Q: The target is a Flavobacterium PH (Pleckstrin Homology) domain-containing protein: MKTHKSLYNITIAAIKRHAMHPETWLYSKIISTPEAEGFDLDSEELPVFLIESEVAKTLVTTRRIIETSIGNSKQTLITEIQSTDYGLFKGDINKPDLSDFKIITINNNSITFQFETGKASIGLIYAINTLRKLHKH

The starting nanobody, numbered sequentially, is: QVQLVESGGGLVQPGGSLRLSCVASGFTSDLAILNWFRQAPGKEREFVAGVLLFVGNPYYADSVKGRFTVSRDDAKNTVYLQMNSLKPEDTGVYYCKRYDFPTDRSLWGQGTQVTVSS

Backbone model:
């Protein structure tokens, strides 16, 4: 099992290799230095990717995906992800700037999180897929 | 110069199978999403299944899970939709659509007709 710092370094490198003009993203941010504003992370847990909108904050960490909104919080451990479904992102001409993606857990439960459409979604997708691969080894 | 061409449609009895192909040409990157949609007469196009080309993850509409499978042959720049246990409600024109992240543009194929009737 890789350390949180190793998971962070490998995942950030994968995101940055494929990111397209991250300075232009509206809601999404690659976290280059650890910051966890408004999140209660474990002692070695490191944040990787943030999506912050007017309605919610969604954080991918080396361990989990967390989303907080007014009066609500939800999370899914990376190790519990069975599949991801970005089908809500349809790529239409009038696609919204924010949409939802769905995670199916190993217990066949469904949970949704916000994501920014367009180029920023590449960063999120690589963050999640890289972490999933690293956790399986 | 970029192009998507669907094929493999036809007439089939309920319970039968078909394999659709979407052949892509002129693309230089796999930073893209390929989705299958279908349109029954008098209805809106609806999502069926798709794949994130750059990471290989397939995903499906609830109505087709367990019956349809997306697969790829990268050497042929082709994405397949294997359709098993076909039902009359699967009837429609099937389209592949490719969303290209670098250009933020989508391209549709011309469609292929699938008819499931007894």
């Amino acid at each position: 099992m890789k350390t949180h710092k190793s998971l962070y370094n490998i995942t950030i490198a994968a995101i940055k290799r494929h990111a397209m003009h991250p300075e232009t993203w509206l809601y999404s941010k690659i976290i280059s230095t650890p910051e966890a504003e408004g999140f209660d992370l474990d002692s070695e847990e490191l944040p990787v990717f943030l999506i912050e909108s007017e309605v919610a904050k969604t954080l991918v960490t080396t361990r989990r995906i967390i989303e907080t909104s007014i009066g609500n919080s939800k999370q899914t451990l990376i190790t519990e992800i069975q599949s991801t479904d970005y089908g809500l992102f349809k790529g239409d001409i009038n696609k919204p700037d924010l949409s939802d993606f769905k995670i199916i857990t190993i217990n066949n439960n469904s949970i949704t999180f916000q994501f920014e459409t367009g180029k920023a979604s590449i960063g999120l997708i690589y963050a999640i897929n890289t972490l999933r691969k690293l956790h399986k080894h | 110069q970029v192009q998507l061409v669907e094929s493999g449609g036809g007439l089939v009895q309920p319970g039968g199978s078909l394999r659709l192909s979407c052949v892509a040409s002129g693309f230089t990157s796999d930073l893209a999403i390929l989705n299958w949609f279908r349109q029954a007469p008098g209805k809106e196009r609806e999502f069926v299944a798709g794949v994130l080309l750059f990471v290989g993850n397939p995903y499906y509409a609830d109505s087709v899970k367990g019956r349809f499978t997306v697969s790829r042959d990268d050497a042929k720049n082709t994405v397949y939709l294997q359709m098993n246990s076909l039902k009359p409600e699967d009837t429609g024109v099937y389209y592949c659509k490719r969303y290209d992240f670098p250009t933020d543009r989508s391209l549709w194929g011309q469609g292929t007709q699938v008819t499931v009737s007894s």

A: Every structure and outcome here is computed, not measured.

Q: In the binder's CDR3, Y99 rests on target F89 and D104 forms a salt bridge with target K95. What is the expected effect of Y99E+D104G?

A: Much weaker predicted binding, with no reliable pose. Losing both an aromatic contact and a charge pair may explain it.

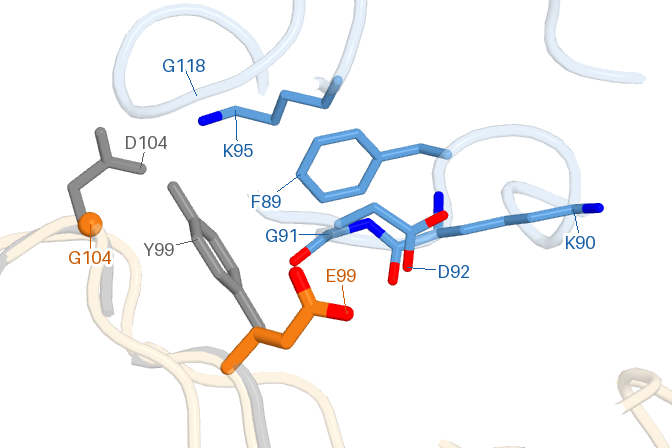
Y99E+D104G overlaid on the starting pose near target F89 and K95, with old side chains gray, new ones orange and target residues blue. These views use one predicted model apiece and draw its polar contacts as dashes; the discussion ignores those that don't recur across predictions.

Q: In which direction does Y99W alone, at that F89 contact, push binding?

A: Sharply downward, in the prediction. The pose is uncertain; tryptophan may be too bulky here.

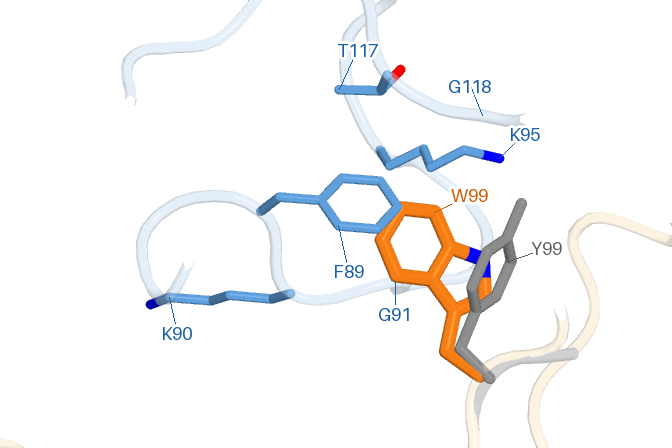
Y99W overlaid on the starting pose near target F89.

Q: CDR3's P102 lies against target M20. How would binding shift with P102E?

A: It would likely weaken. No dependable pose emerges, but a charge plausibly suits methionine poorly.

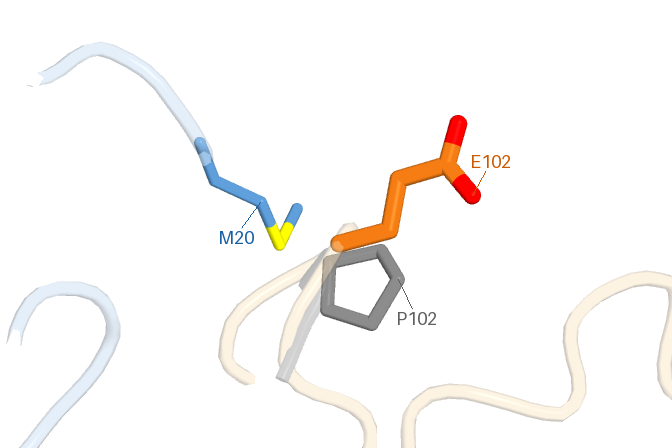
P102E beside target M20.

Q: CDR3's K97 and D104 pair with target D92 and K95, respectively. What should K97R+D104Y do?

A: It is expected to diminish binding. With the pose unresolved, neither swap can be singled out.

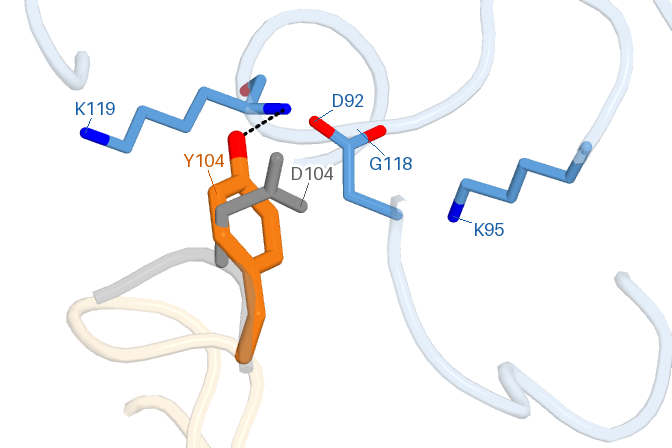
D104Y near target D92, K95 and G118.

Q: Y99 meets target F89, while CDR3's S106 has no steady partner. Which way does Y99F+S106D push binding?

A: Downward, as modelled, without a trustworthy pose. Either the missing hydroxyl or the added charge could be responsible.

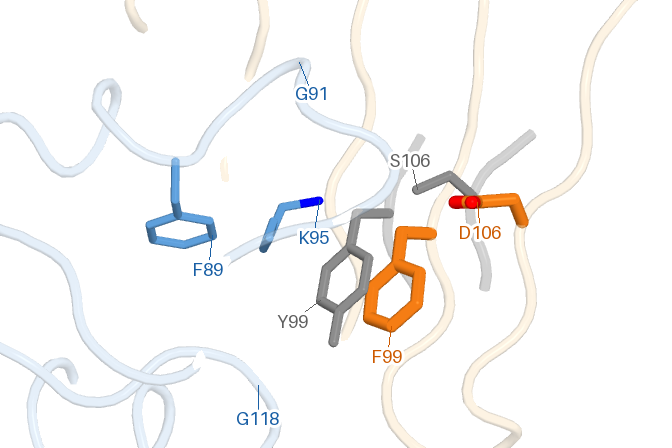
Y99F+S106D near target F89 and K95.

Q: CDR1's A32 makes no lasting contact, and P102 touches target M20. How would binding shift with A32G+P102V?

A: It would likely weaken greatly. The pose is uncertain; both swaps could loosen their loops.

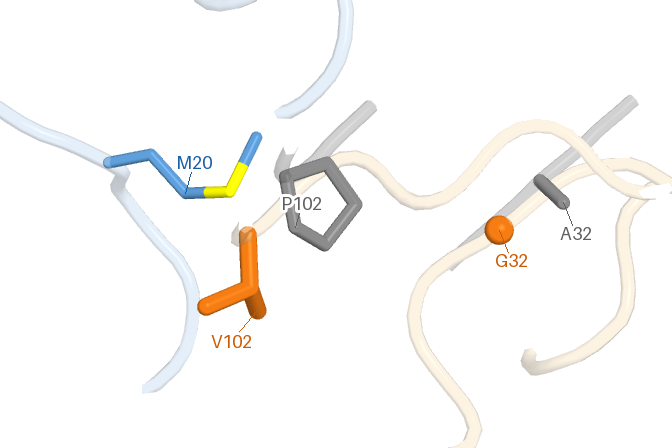
A32G+P102V with target M20.

Q: CDR2's F54 leans on target I125 and Y126, and Y99 on target F89. What is expected of F54L+Y99S?

A: Greatly diminished binding is predicted, with no settled pose. Removing both rings probably sacrifices hydrophobic packing.

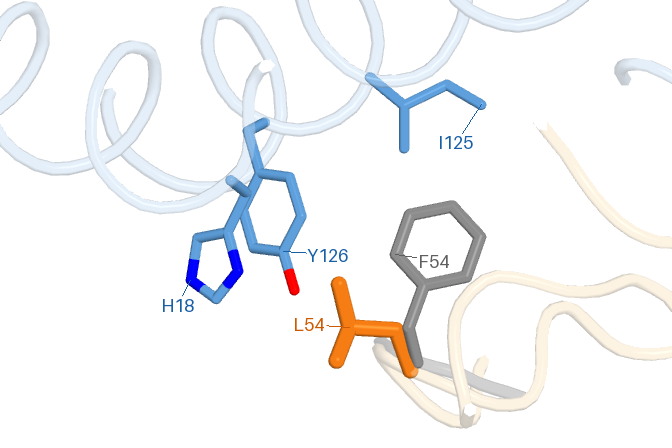
F54L overlaid on the starting pose near target I125 and Y126.

Q: CDR2's G56 has no steady contact, and P102 meets target M20. Where does G56D+P102V push binding?

A: Upward, by prediction, making this mutant the incumbent, the best so far. V102 keeps the M20 contact, and binder N57 gains a hydrogen bond to target T84. D56 finds no partner, so any contribution may be indirect. Valine's acceptance here casts suspicion on A32G earlier.

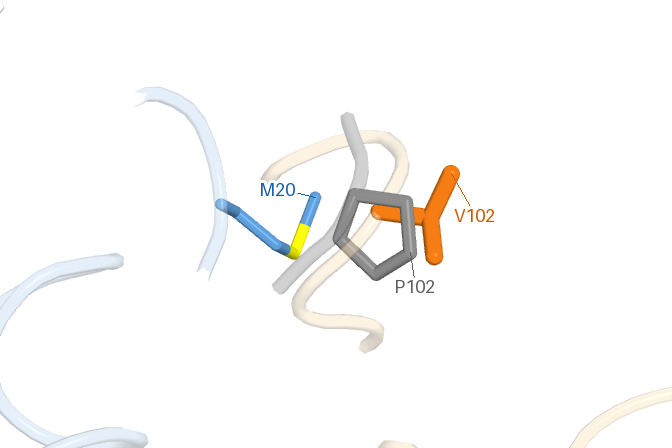
P102V beside target M20.

Q: CDR1's L31 grazes target Y126, and CDR2's Y59 brushes target T84, D85 and F89. How would binding shift with L31V+Y59L?

A: It would probably not shift much, so the incumbent stays. V31 packs against target I122, and L59 against target D85 and L88, apparently for no net gain.

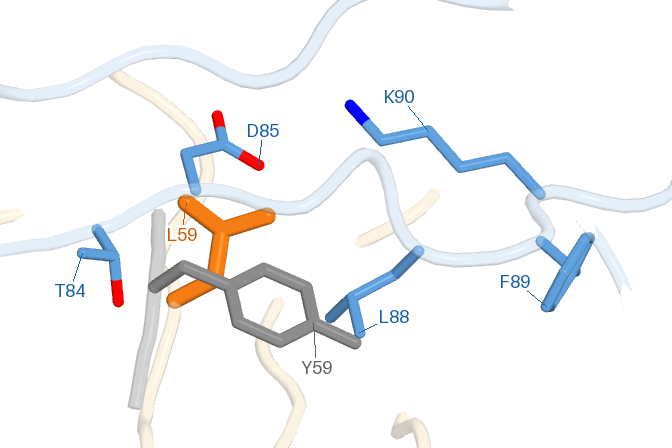
Y59L near target D85 and L88.

Q: CDR2's V55 contacts target I125, Y126 and N129; CDR3's F101 contacts target F89, G118 and I122. What should V55Y+F101T do?

A: It is expected to diminish binding greatly, leaving no reliable pose. Tyrosine may crowd the target's helix, or threonine may leave a hydrophobic gap.

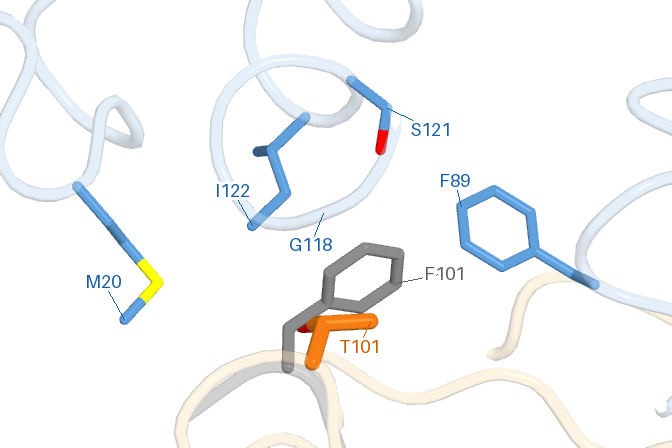
F101T overlaid on the incumbent's pose near target F89, G118 and I122.

Q: CDR2's L52 sits against target Y86 and I125, and V102 against target M20. Which way does L52I+V102P push binding?

A: Upward, as computed, and both swaps carry forward. Each position keeps its partners. Binder N57 gains a hydrogen bond to target R132, while binder F47 and Y59 reach target G87 and T84, respectively. Isoleucine's branching or the restored proline's rigidity may seat the binder better.

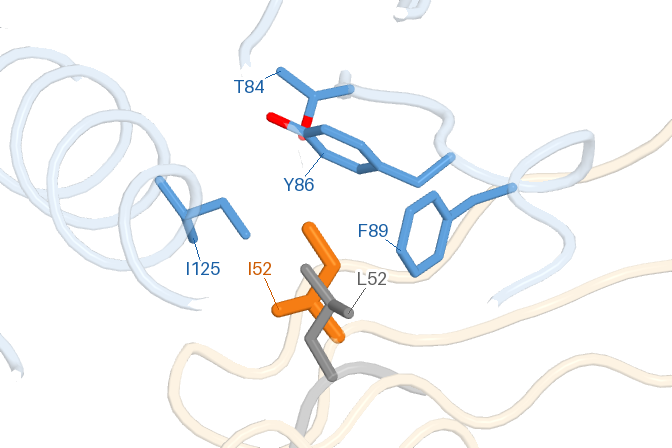
L52I beside target Y86 and I125.

Q: CDR3's R105 has no steady contact. How would binding shift with R105E?

A: It would likely weaken. E105 also lacks a partner, yet binder F47 loses target G87, and binder Y59 loses target T84 and Y86. The charge reversal seems to act indirectly.

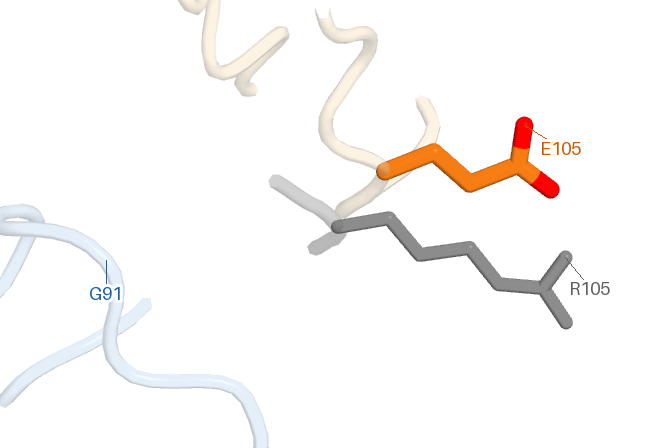
R105E near target G91.

Q: CDR2's P58 only skims target S83. What is the expected effect of P58Q?

A: It is expected to enhance binding, giving a new incumbent. Q58 makes a backbone hydrogen bond with S83, and binder N57 packs against target T84. Replacing proline may let the backbone fit this strand, outweighing contacts lost by binder F47, Y59 and K97.

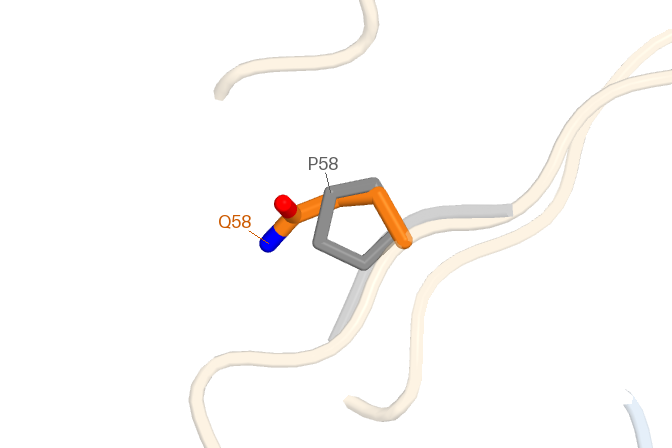
P58Q, with no target residue close enough to draw.

Q: I52 touches target Y86 and I125, and Y59 touches target D85. Where does I52L+Y59R push binding?

A: Downward, in the prediction. L52 keeps the same partners, while R59 gains a salt bridge with D85 and a hydrogen bond to target G87's backbone. Binder L31 reaches target M20, but binder N57 loses its packing on target T84. The new bonds apparently cannot offset that loss or the return to leucine.

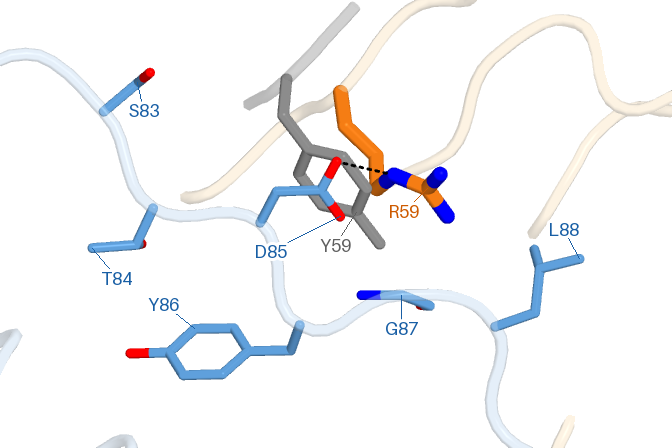
Y59R near target D85 and G87.

Q: V55 rests on target I125, Y126 and N129; CDR2's N57 packs against target S83 and T84, hydrogen-bonding to the latter. How would binding shift with V55T+N57S?

A: It would likely weaken greatly. T55 keeps only N129, S57 merely grazes target T84 and R132, and binder F101 leaves target G118. Threonine is probably too polar, serine too short, or both.

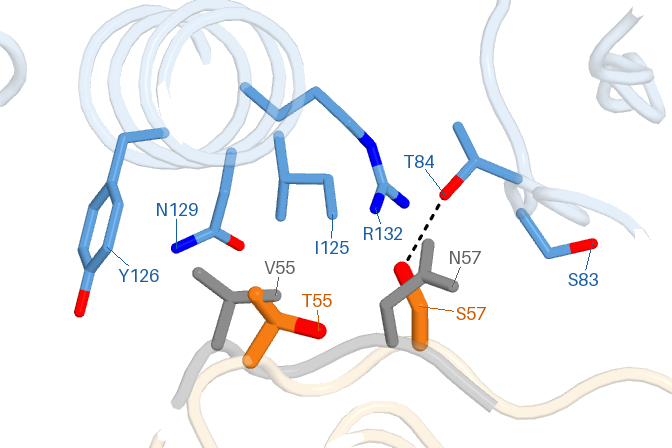
V55T+N57S near target T84, I125, Y126 and N129.

Q: CDR1's I33 brushes target I125, and D104 pairs with target K95. What should I33Q+D104Y do?

A: It is expected to enhance binding, and both swaps are kept. Q33 hydrogen-bonds to target G87's backbone. Y104 packs against target K95, T117 and G118, hydrogen-bonding to T117 and G118's backbone. Binder F101 trades G118 for target Y86 and I125, and binder L31 meets target I122. These gains plausibly outweigh the lost salt bridge. D104Y's earlier setback may reflect K97R or the different background.

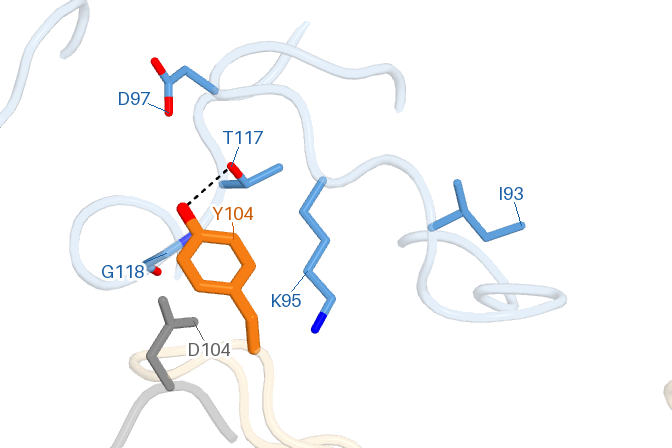
D104Y near target K95, T117 and G118.

Q: Which design is best overall?

A: That last mutant, I33Q+L52I+G56D+P58Q+D104Y relative to the start, has far better predicted binding and a confidently modelled interface: QVQLVESGGGLVQPGGSLRLSCVASGFTSDLAQLNWFRQAPGKEREFVAGVILFVDNQYYADSVKGRFTVSRDDAKNTVYLQMNSLKPEDTGVYYCKRYDFPTYRSLWGQGTQVTVSS

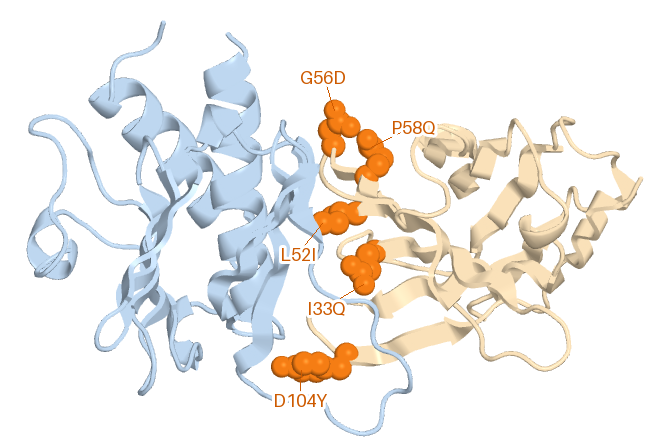
The final complex, target pale blue and binder pale orange, with side chains changed from the start as orange spheres.

Q: What does this target want from a binder?

A: The predictions favor hydrophobic cover for the target's I122, I125 and Y126 helix face and nearby Y86, supplied by binder L31, I52, F54, V55 and F101. They favor binder Y99 on target F89, proline or valine at binder 102 against target M20, and framework F37 and F47 on target L88.

Around that core, they favor hydrogen bonds: binder N57 to target T84 and R132, Q33 to target G87, K97 to target F89's backbone, and Y104 to target T117 and G118. Glutamine is preferred over proline at binder 58.

They disfavor tryptophan at binder 99 and glutamate at 102 or 105. Mutants altering binder 55, shrinking 54, 57, 99 or 101, or placing arginine at 59 also fare worse, though paired swaps leave individual blame uncertain.